Side-chain swaps in an antibody Fv against a toprim domain protein

Target, a toprim domain-containing protein from Enterobacteriaceae: MHKGVFTDKEGQKTFIPAYDVQGKQWTMQYINEDGTKRFAKNARKEGCFHVVGGLDALKESPVLIVAEGYATAGSITEATNMPTVAAFDSGNLEPVAKALKEAYPDKPIIIAGDDDILSHAK

Starting Fv: VH: QVQLKESGPGLVAPSQSLSITCTVSGFSLTSYAVNWIRQPPGKGLEWLGMITKKGRTAYNSALKSRLSITKDNSKSQVFLKMNSLQTDDTARYYCARSHSSLFPLLLFHYWGQGTLVTVSA VL: DIQMTQTTSSLSASLGDRVTISCRASHDVYSMLNWYQQKPDGTLKLLIYYAKRLQSGVPSRFSGSGSGTDYSLTISNLEQEDVATYFCQQSYGNTVTFGGGTKLEIK

The two are predicted to dock like this:
Amino acid sequence: MHKGVFTDKEGQKTFIPAYDVQGKQWTMQYINEDGTKRFAKNARKEGCFHVVGGLDALKESPVLIVAEGYATAGSITEATNMPTVAAFDSGNLEPVAKALKEAYPDKPIIIAGDDDILSHAK
Amino acid sequence: QVQLKESGPGLVAPSQSLSITCTVSGFSLTSYAVNWIRQPPGKGLEWLGMITKKGRTAYNSALKSRLSITKDNSKSQVFLKMNSLQTDDTARYYCARSHSSLFPLLLFHYWGQGTLVTVSA
Amino acid sequence: DIQMTQTTSSLSASLGDRVTISCRASHDVYSMLNWYQQKPDGTLKLLIYYAKRLQSGVPSRFSGSGSGTDYSLTISNLEQEDVATYFCQQSYGNTVTFGGGTKLEIK
Repeated sequence: MHKGVFTDKEGQKTFIPAYDVQGKQWTMQYINEDGTKRFAKNARKEGCFHVVGGLDALKESPVLIVAEGYATAGSITEATNMPTVAAFDSGNLEPVAKALKEAYPDKPIIIAGDDDILSHAK
Repeated sequence: QVQLKESGPGLVAPSQSLSITCTVSGFSLTSYAVNWIRQPPGKGLEWLGMITKKGRTAYNSALKSRLSITKDNSKSQVFLKMNSLQTDDTARYYCARSHSSLFPLLLFHYWGQGTLVTVSA
Repeated sequence: DIQMTQTTSSLSASLGDRVTISCRASHDVYSMLNWYQQKPDGTLKLLIYYAKRLQSGVPSRFSGSGSGTDYSLTISNLEQEDVATYFCQQSYGNTVTFGGGTKLEIK
């Protein structure tokens, strides 16, 4: 379980807060027992993300790794001990990468794709 | 216990093809990527390529035209084929496990012992 | 491709010494630089990953440092079991490349 991620009292749902680059939470994703994923209604999602390993670790990282899903981001952080940004879906990858590039212009961005192959982002 | 073991022909004539098998145990090829690395005698290490858990491949660009990596998940085997062998392909050939999501961030935590292949007339 | 250079190919030291092995990349590798130990029998072991992180089970007398294009592996309090060849490896580029290796011997 990563910083800010929690389960409900019944252990049935997992809640993943979504933040901007300044650490302000705008929404959350929740994952049901069956794996279905939802966002809090009426909350900003675009350009928001969760950092597995925490935002402070991201600031210290020499590279910015972005994965589409939280589970993939968790796997990468577990394997590498590096913070990994979860964008939640493919449509949010570009807004998240743009926000990260604006905040950390000198850091390369690496995208984790669907086939478990990482690539350099432009 | 995670183990990788290479099995190859030992001696191969120039212009022929090399086939080496990496047999793995203690993990599933559907969960991890396998890489091939070689070392010519008295020299350094050269990454040849990899096959991901889903079967996609990436190759060293200098050797790509001569290399093919395939696998059989049910037999826990990964195969390296290299065409048009020359004497400078003489090397110890290793397989090594990595996490698929880590390319280009590859780490090689587990290595086989390596198998020597000599290319000689 | 990113070339990795270990300018010292061979190095002799005494037991208990502090030894530093250098590695230079042709391009910034953003600390995506790993160190491996190869024993005389050819067996390979990961020592340090991402420039500074000590792999589980590796003695703390091994340490890594550096950033950008210049990296180092330091072995403090050298022991007989440290007789090996040491390779750096970059994992930032689109392909994997290794340094040429530095062979460490005890005199």

The heavy chain (HC) initially meets an acidic loop at D114 to D116, its hydrophobic neighbors I117 and L118, the helical residues I76, A79 and T80, and the strand residues I65 and I110. The light chain (LC) covers V63, T80 to M82, P108 and H120. Binder residues are marked HC or LC, unmarked residues are the target's, and numbering is sequential along each chain. All complexes here are modeled, so every binding outcome is a prediction rather than a measurement.

1. Problem: How does HC S100->Y + LC Y92->W, in CDR-H3 and CDR-L3, compare with the start? Solution: Predicted binding is improved, and this variant becomes the running best. HC S100 rested against D116, whereas the tyrosine reaches I76 and hydrogen bonds to the G113 backbone. LC W92 gives up its predecessor's contacts with H120, keeps P108 and adds V63 and I110. Both larger side chains plausibly bury more hydrophobic surface, but their contributions cannot be separated.

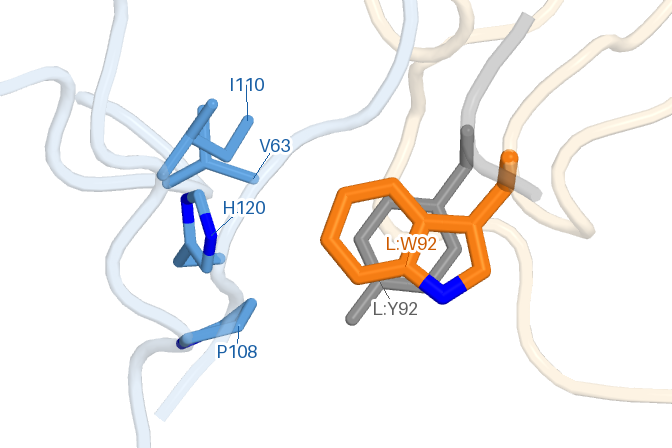
LC Y92->W beside V63, P108, I110 and H120, with the old side chain gray, the new one orange and target residues blue. The close-ups each come from a single predicted structure, whose polar contacts are dashed; the discussion ignores those that don't recur across predictions.

2. Problem: What does HC K53->T + HC L105->F do in CDR-H2 and CDR-H3? Solution: The variant is far less likely to bind, by the model, and is set aside. HC K53 formed a salt bridge with D114, while the short, neutral threonine only grazes D116. Nearby, HC T52 loses its hydrogen bond to D115. HC F105 keeps the leucine's I65 and T80 contacts and adds M82 and I110. The loosened hold on the acidic loop is a possible cause, though neither swap is tested alone.

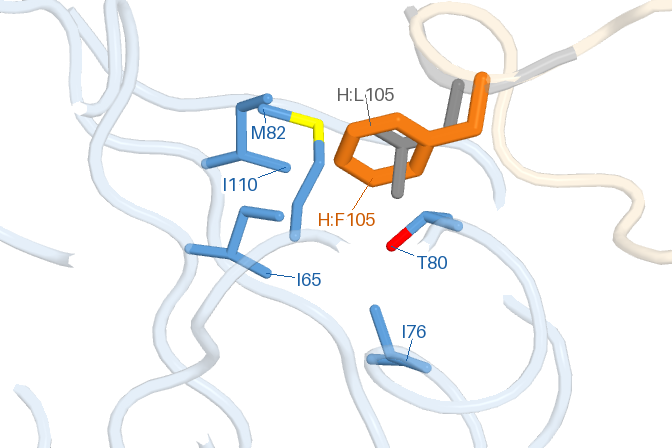
HC L105->F with I65, I76, T80, M82 and I110.

3. Problem: How does HC Y100->A + LC R53->L, in CDR-H3 and CDR-L2, fare? Solution: Predicted binding is sharply reduced, so the running best stands. The model finds no reliable placement, leaving only the old contacts to interpret. Alanine lacks the ring and hydroxyl of HC Y100, which engaged I76 and G113. Leucine cannot supply the side-chain hydrogen bond that LC R53 gave the N81 backbone. Either loss could matter.

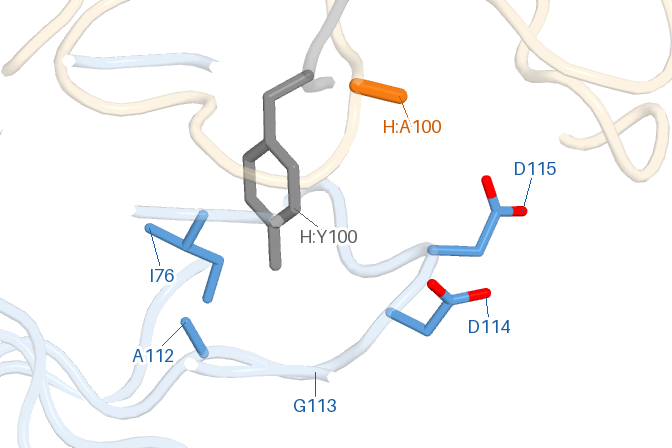
HC Y100->A, overlaid on the earlier design's pose, near I76 and A112 to D115.

4. Problem: What follows from HC K54->V + LC Y50->K, in CDR-H2 and CDR-L2? Solution: By the model, binding becomes much less likely, and both swaps are dropped. Again the pose is too uncertain to read. Valine removes the charge that paired HC K54 with D114, and lysine puts a charge where the LC Y50 ring lay against T80 and M82. Each looks like a chemical mismatch.

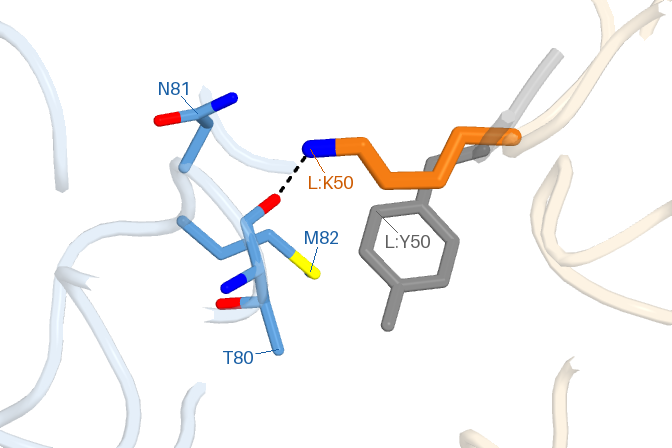
LC Y50->K next to T80, N81 and M82.

5. Problem: What is the effect of LC Y30->I in CDR-L1? Solution: Predicted binding is reduced, and the tyrosine stays. It lay against P108, whereas isoleucine touches P62 and V63. Aromatic rings often sit well against proline, which may be why these new contacts, and a new hydrogen bond from LC Y49 to N81, do not compensate.

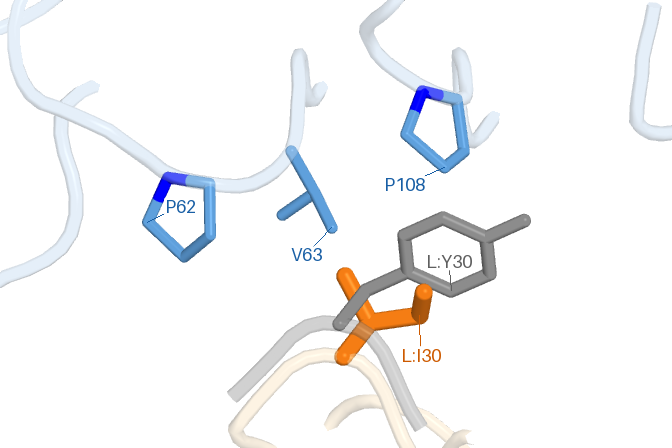
LC Y30->I among P62, V63 and P108.

6. Problem: What happens with HC S101->H + HC L102->F, adjacent in CDR-H3? Solution: The model makes this variant less likely to bind, and it is not kept. HC H101 preserves the serine's hydrogen bond to the D116 backbone and adds one to the D115 backbone. HC L102, however, nestled among A112 and D116 to S119, with a main-chain hydrogen bond to D116, and phenylalanine retains only A112. The salt bridge from HC K53 to D114 also goes. The added bulk may disturb the fit to this loop.

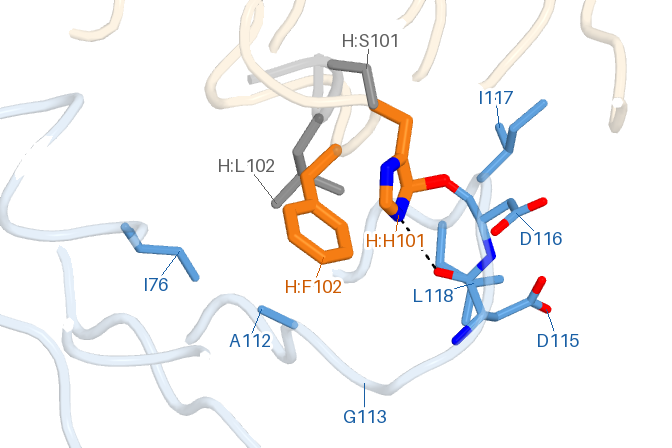
HC S101->H + HC L102->F with A112, G113 and D115 to L118.

7. Problem: How does the design respond to HC H99->N in CDR-H3? Solution: It is more likely to bind, by the model, and becomes the running best. Histidine and asparagine both touch A79, so the contacts do not explain the gain. A smaller polar side chain may simply fit more easily beside the helix.

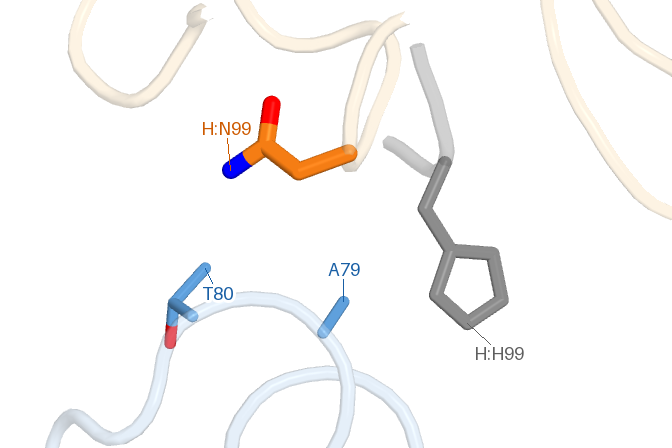
HC H99->N beside A79 and T80.

8. Problem: What comes of HC F103->V + LC Y50->L, in CDR-H3 and CDR-L2? Solution: Predicted binding is greatly reduced, and neither swap is kept. HC F103 lay against I117 and L118, with a main-chain hydrogen bond to I117. Valine bonds to the S119 backbone instead and touches H120, while HC M50 and HC A58 lose I117. LC L50 still meets T80 and M82, as the tyrosine did. The altered pairing along the target loop is the more visible suspect.

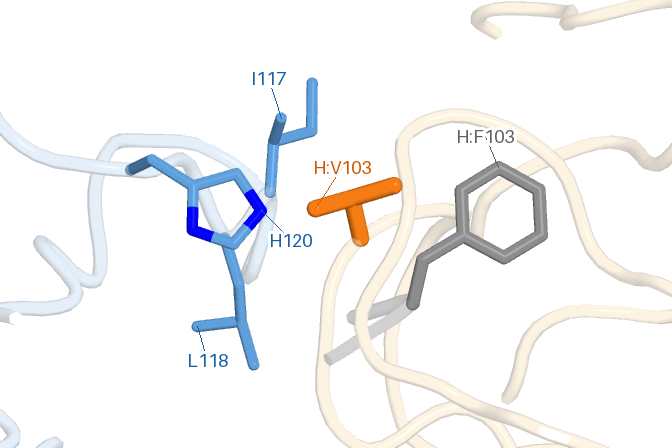
HC F103->V with I117, L118 and H120.

9. Problem: What does HC L102->Y do alone in CDR-H3? Solution: The variant is less likely to bind, by the model, so leucine remains. Tyrosine keeps A112, D116 and L118 and reaches I110, but loses I117, S119 and the main-chain hydrogen bond to D116. As with phenylalanine, a ring seems to suit this niche less well than leucine.

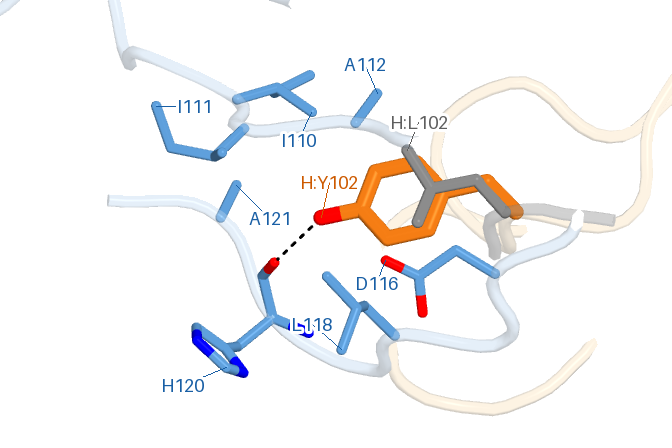
HC L102->Y amid I110, A112, D116 and L118.

10. Problem: How does HC T52->S + HC S101->A, in CDR-H2 and CDR-H3, compare? Solution: Predicted binding is reduced, leaving the running best in place. HC S52 keeps the hydrogen bond to D115 and the contact with I117, but no longer presses against D115. HC A101 lacks the hydroxyl that bonded to the D116 backbone and scarcely reaches that residue. Losing a methyl, a hydroxyl or both may account for the result.

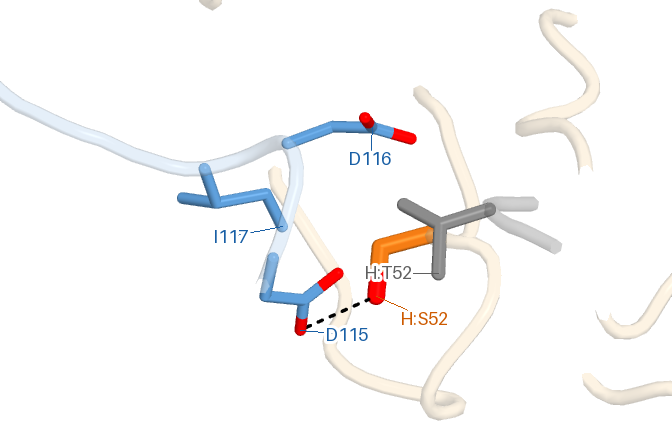
HC T52->S beside D115, D116 and I117.

11. Problem: What about HC F103->T in CDR-H3? Solution: Binding is far less likely, by the model, and phenylalanine stays. Threonine only brushes L118, losing both the contact with I117 and the main-chain hydrogen bond to it. HC M50 and HC T52 also leave I117, and HC K53 switches from D114 to D116. Valine brought similar rearrangements, suggesting that the large hydrophobic ring helps position the whole target loop.

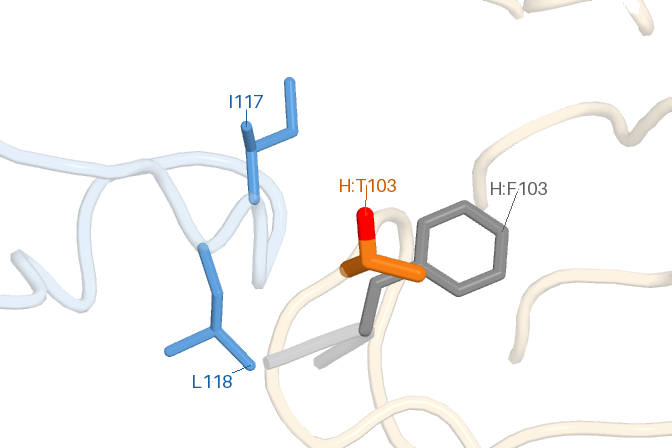
HC F103->T with I117 and L118.

12. Problem: What results from HC T52->I + LC R53->Y, in CDR-H2 and CDR-L2? Solution: The variant is rejected, its predicted binding steeply reduced. HC I52 keeps I117 but has no hydroxyl for D115. LC Y53 touches N81 without the arginine's hydrogen bond to its backbone. The pose shifts, parting HC K54 from D114 and HC Y100 from G113. The two lost donors may have helped orient the Fv.

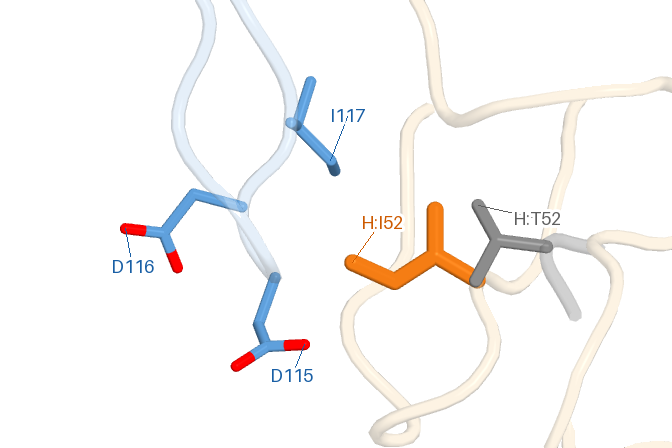
HC T52->I near D115, D116 and I117.

13. Problem: How does HC R56->W + HC L102->V, in CDR-H2 and CDR-H3, turn out? Solution: The model finds it much less likely to bind, and it is discarded. HC R56 formed salt bridges with D115 and D116, which tryptophan trades for contact with I117. The shorter HC V102 keeps only A112 of the leucine's partners, and the main-chain hydrogen bonds from HC positions 102 and 103 disappear. Lost charge and a poorly filled niche could both contribute.

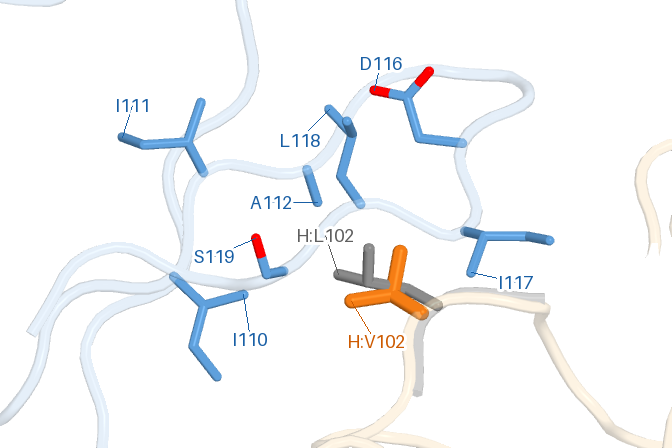
HC L102->V with A112 and D116 to S119.

14. Problem: What does HC M50->F + HC L102->I bring to CDR-H2 and CDR-H3? Solution: Predicted binding is reduced, so the running best holds. HC F50 touches I117 just as methionine did. HC I102 keeps A112, D116 and S119 but loses I117, L118 and the main-chain bond to D116. Since isoleucine matches leucine in size, branching may matter here, although the other swap could share the blame.

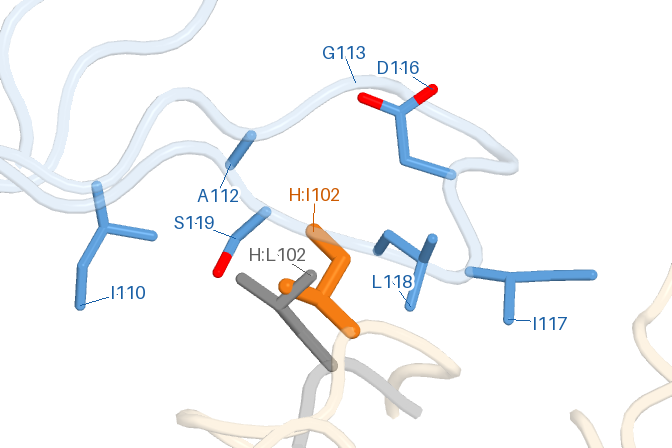
HC L102->I among A112 and D116 to S119.

15. Problem: What is the effect of HC L105->F + HC L107->I in CDR-H3? Solution: Predicted binding is improved, making this the running best. HC F105 extends the leucine's I65 and T80 contacts to V63, M82 and I110, plausibly filling a hydrophobic patch. HC position 107 has no consistent target contact with either side chain, though it could influence loop shape. Phenylalanine is evidently tolerated here, which points toward HC K53->T as the trouble in variant 2.

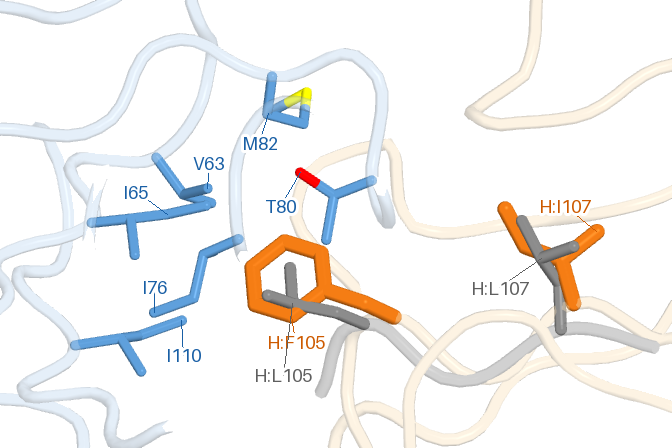
HC L105->F + HC L107->I with V63, I65, T80, M82 and I110.

The overall best is variant 15, carrying HC H99->N + HC S100->Y + HC L105->F + HC L107->I + LC Y92->W. Its interface is confidently modeled, and its predicted binding is greatly improved over the start.

Final Fv: VH: QVQLKESGPGLVAPSQSLSITCTVSGFSLTSYAVNWIRQPPGKGLEWLGMITKKGRTAYNSALKSRLSITKDNSKSQVFLKMNSLQTDDTARYYCARSNYSLFPFLIFHYWGQGTLVTVSA VL: DIQMTQTTSSLSASLGDRVTISCRASHDVYSMLNWYQQKPDGTLKLLIYYAKRLQSGVPSRFSGSGSGTDYSLTISNLEQEDVATYFCQQSWGNTVTFGGGTKLEIK

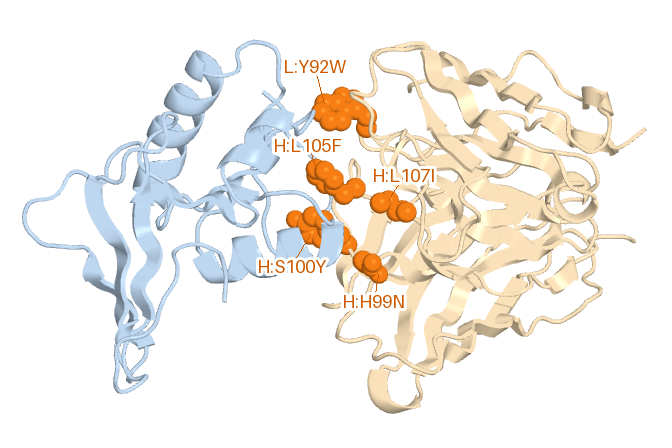
The final complex, target pale blue and binder pale orange, with side chains that differ from the start as orange spheres.

What does this target want from a binder? At the acidic loop, the predictions favor positive charge at HC 53, 54 and 56, and small hydrogen bond donors at HC T52 and HC S101, though all were changed only in pairs. They favor HC L102 and HC F103, which combine hydrophobic contact with main-chain bonds to D116 and I117. Every replacement tried at those two positions came with reduced predicted binding.

Across the hydrophobic surface of V63, I65, I76, M82, P108 and I110, the favored designs carry aromatics: HC Y100, HC F105, LC Y30, LC Y50 and LC W92. Asparagine is preferred to histidine at HC 99, and LC R53 supplies a donor for the N81 backbone. The predictions argue against stripping charges or donors from CDR-H2, shrinking these rings, or trading HC L102's close fit for extra bulk.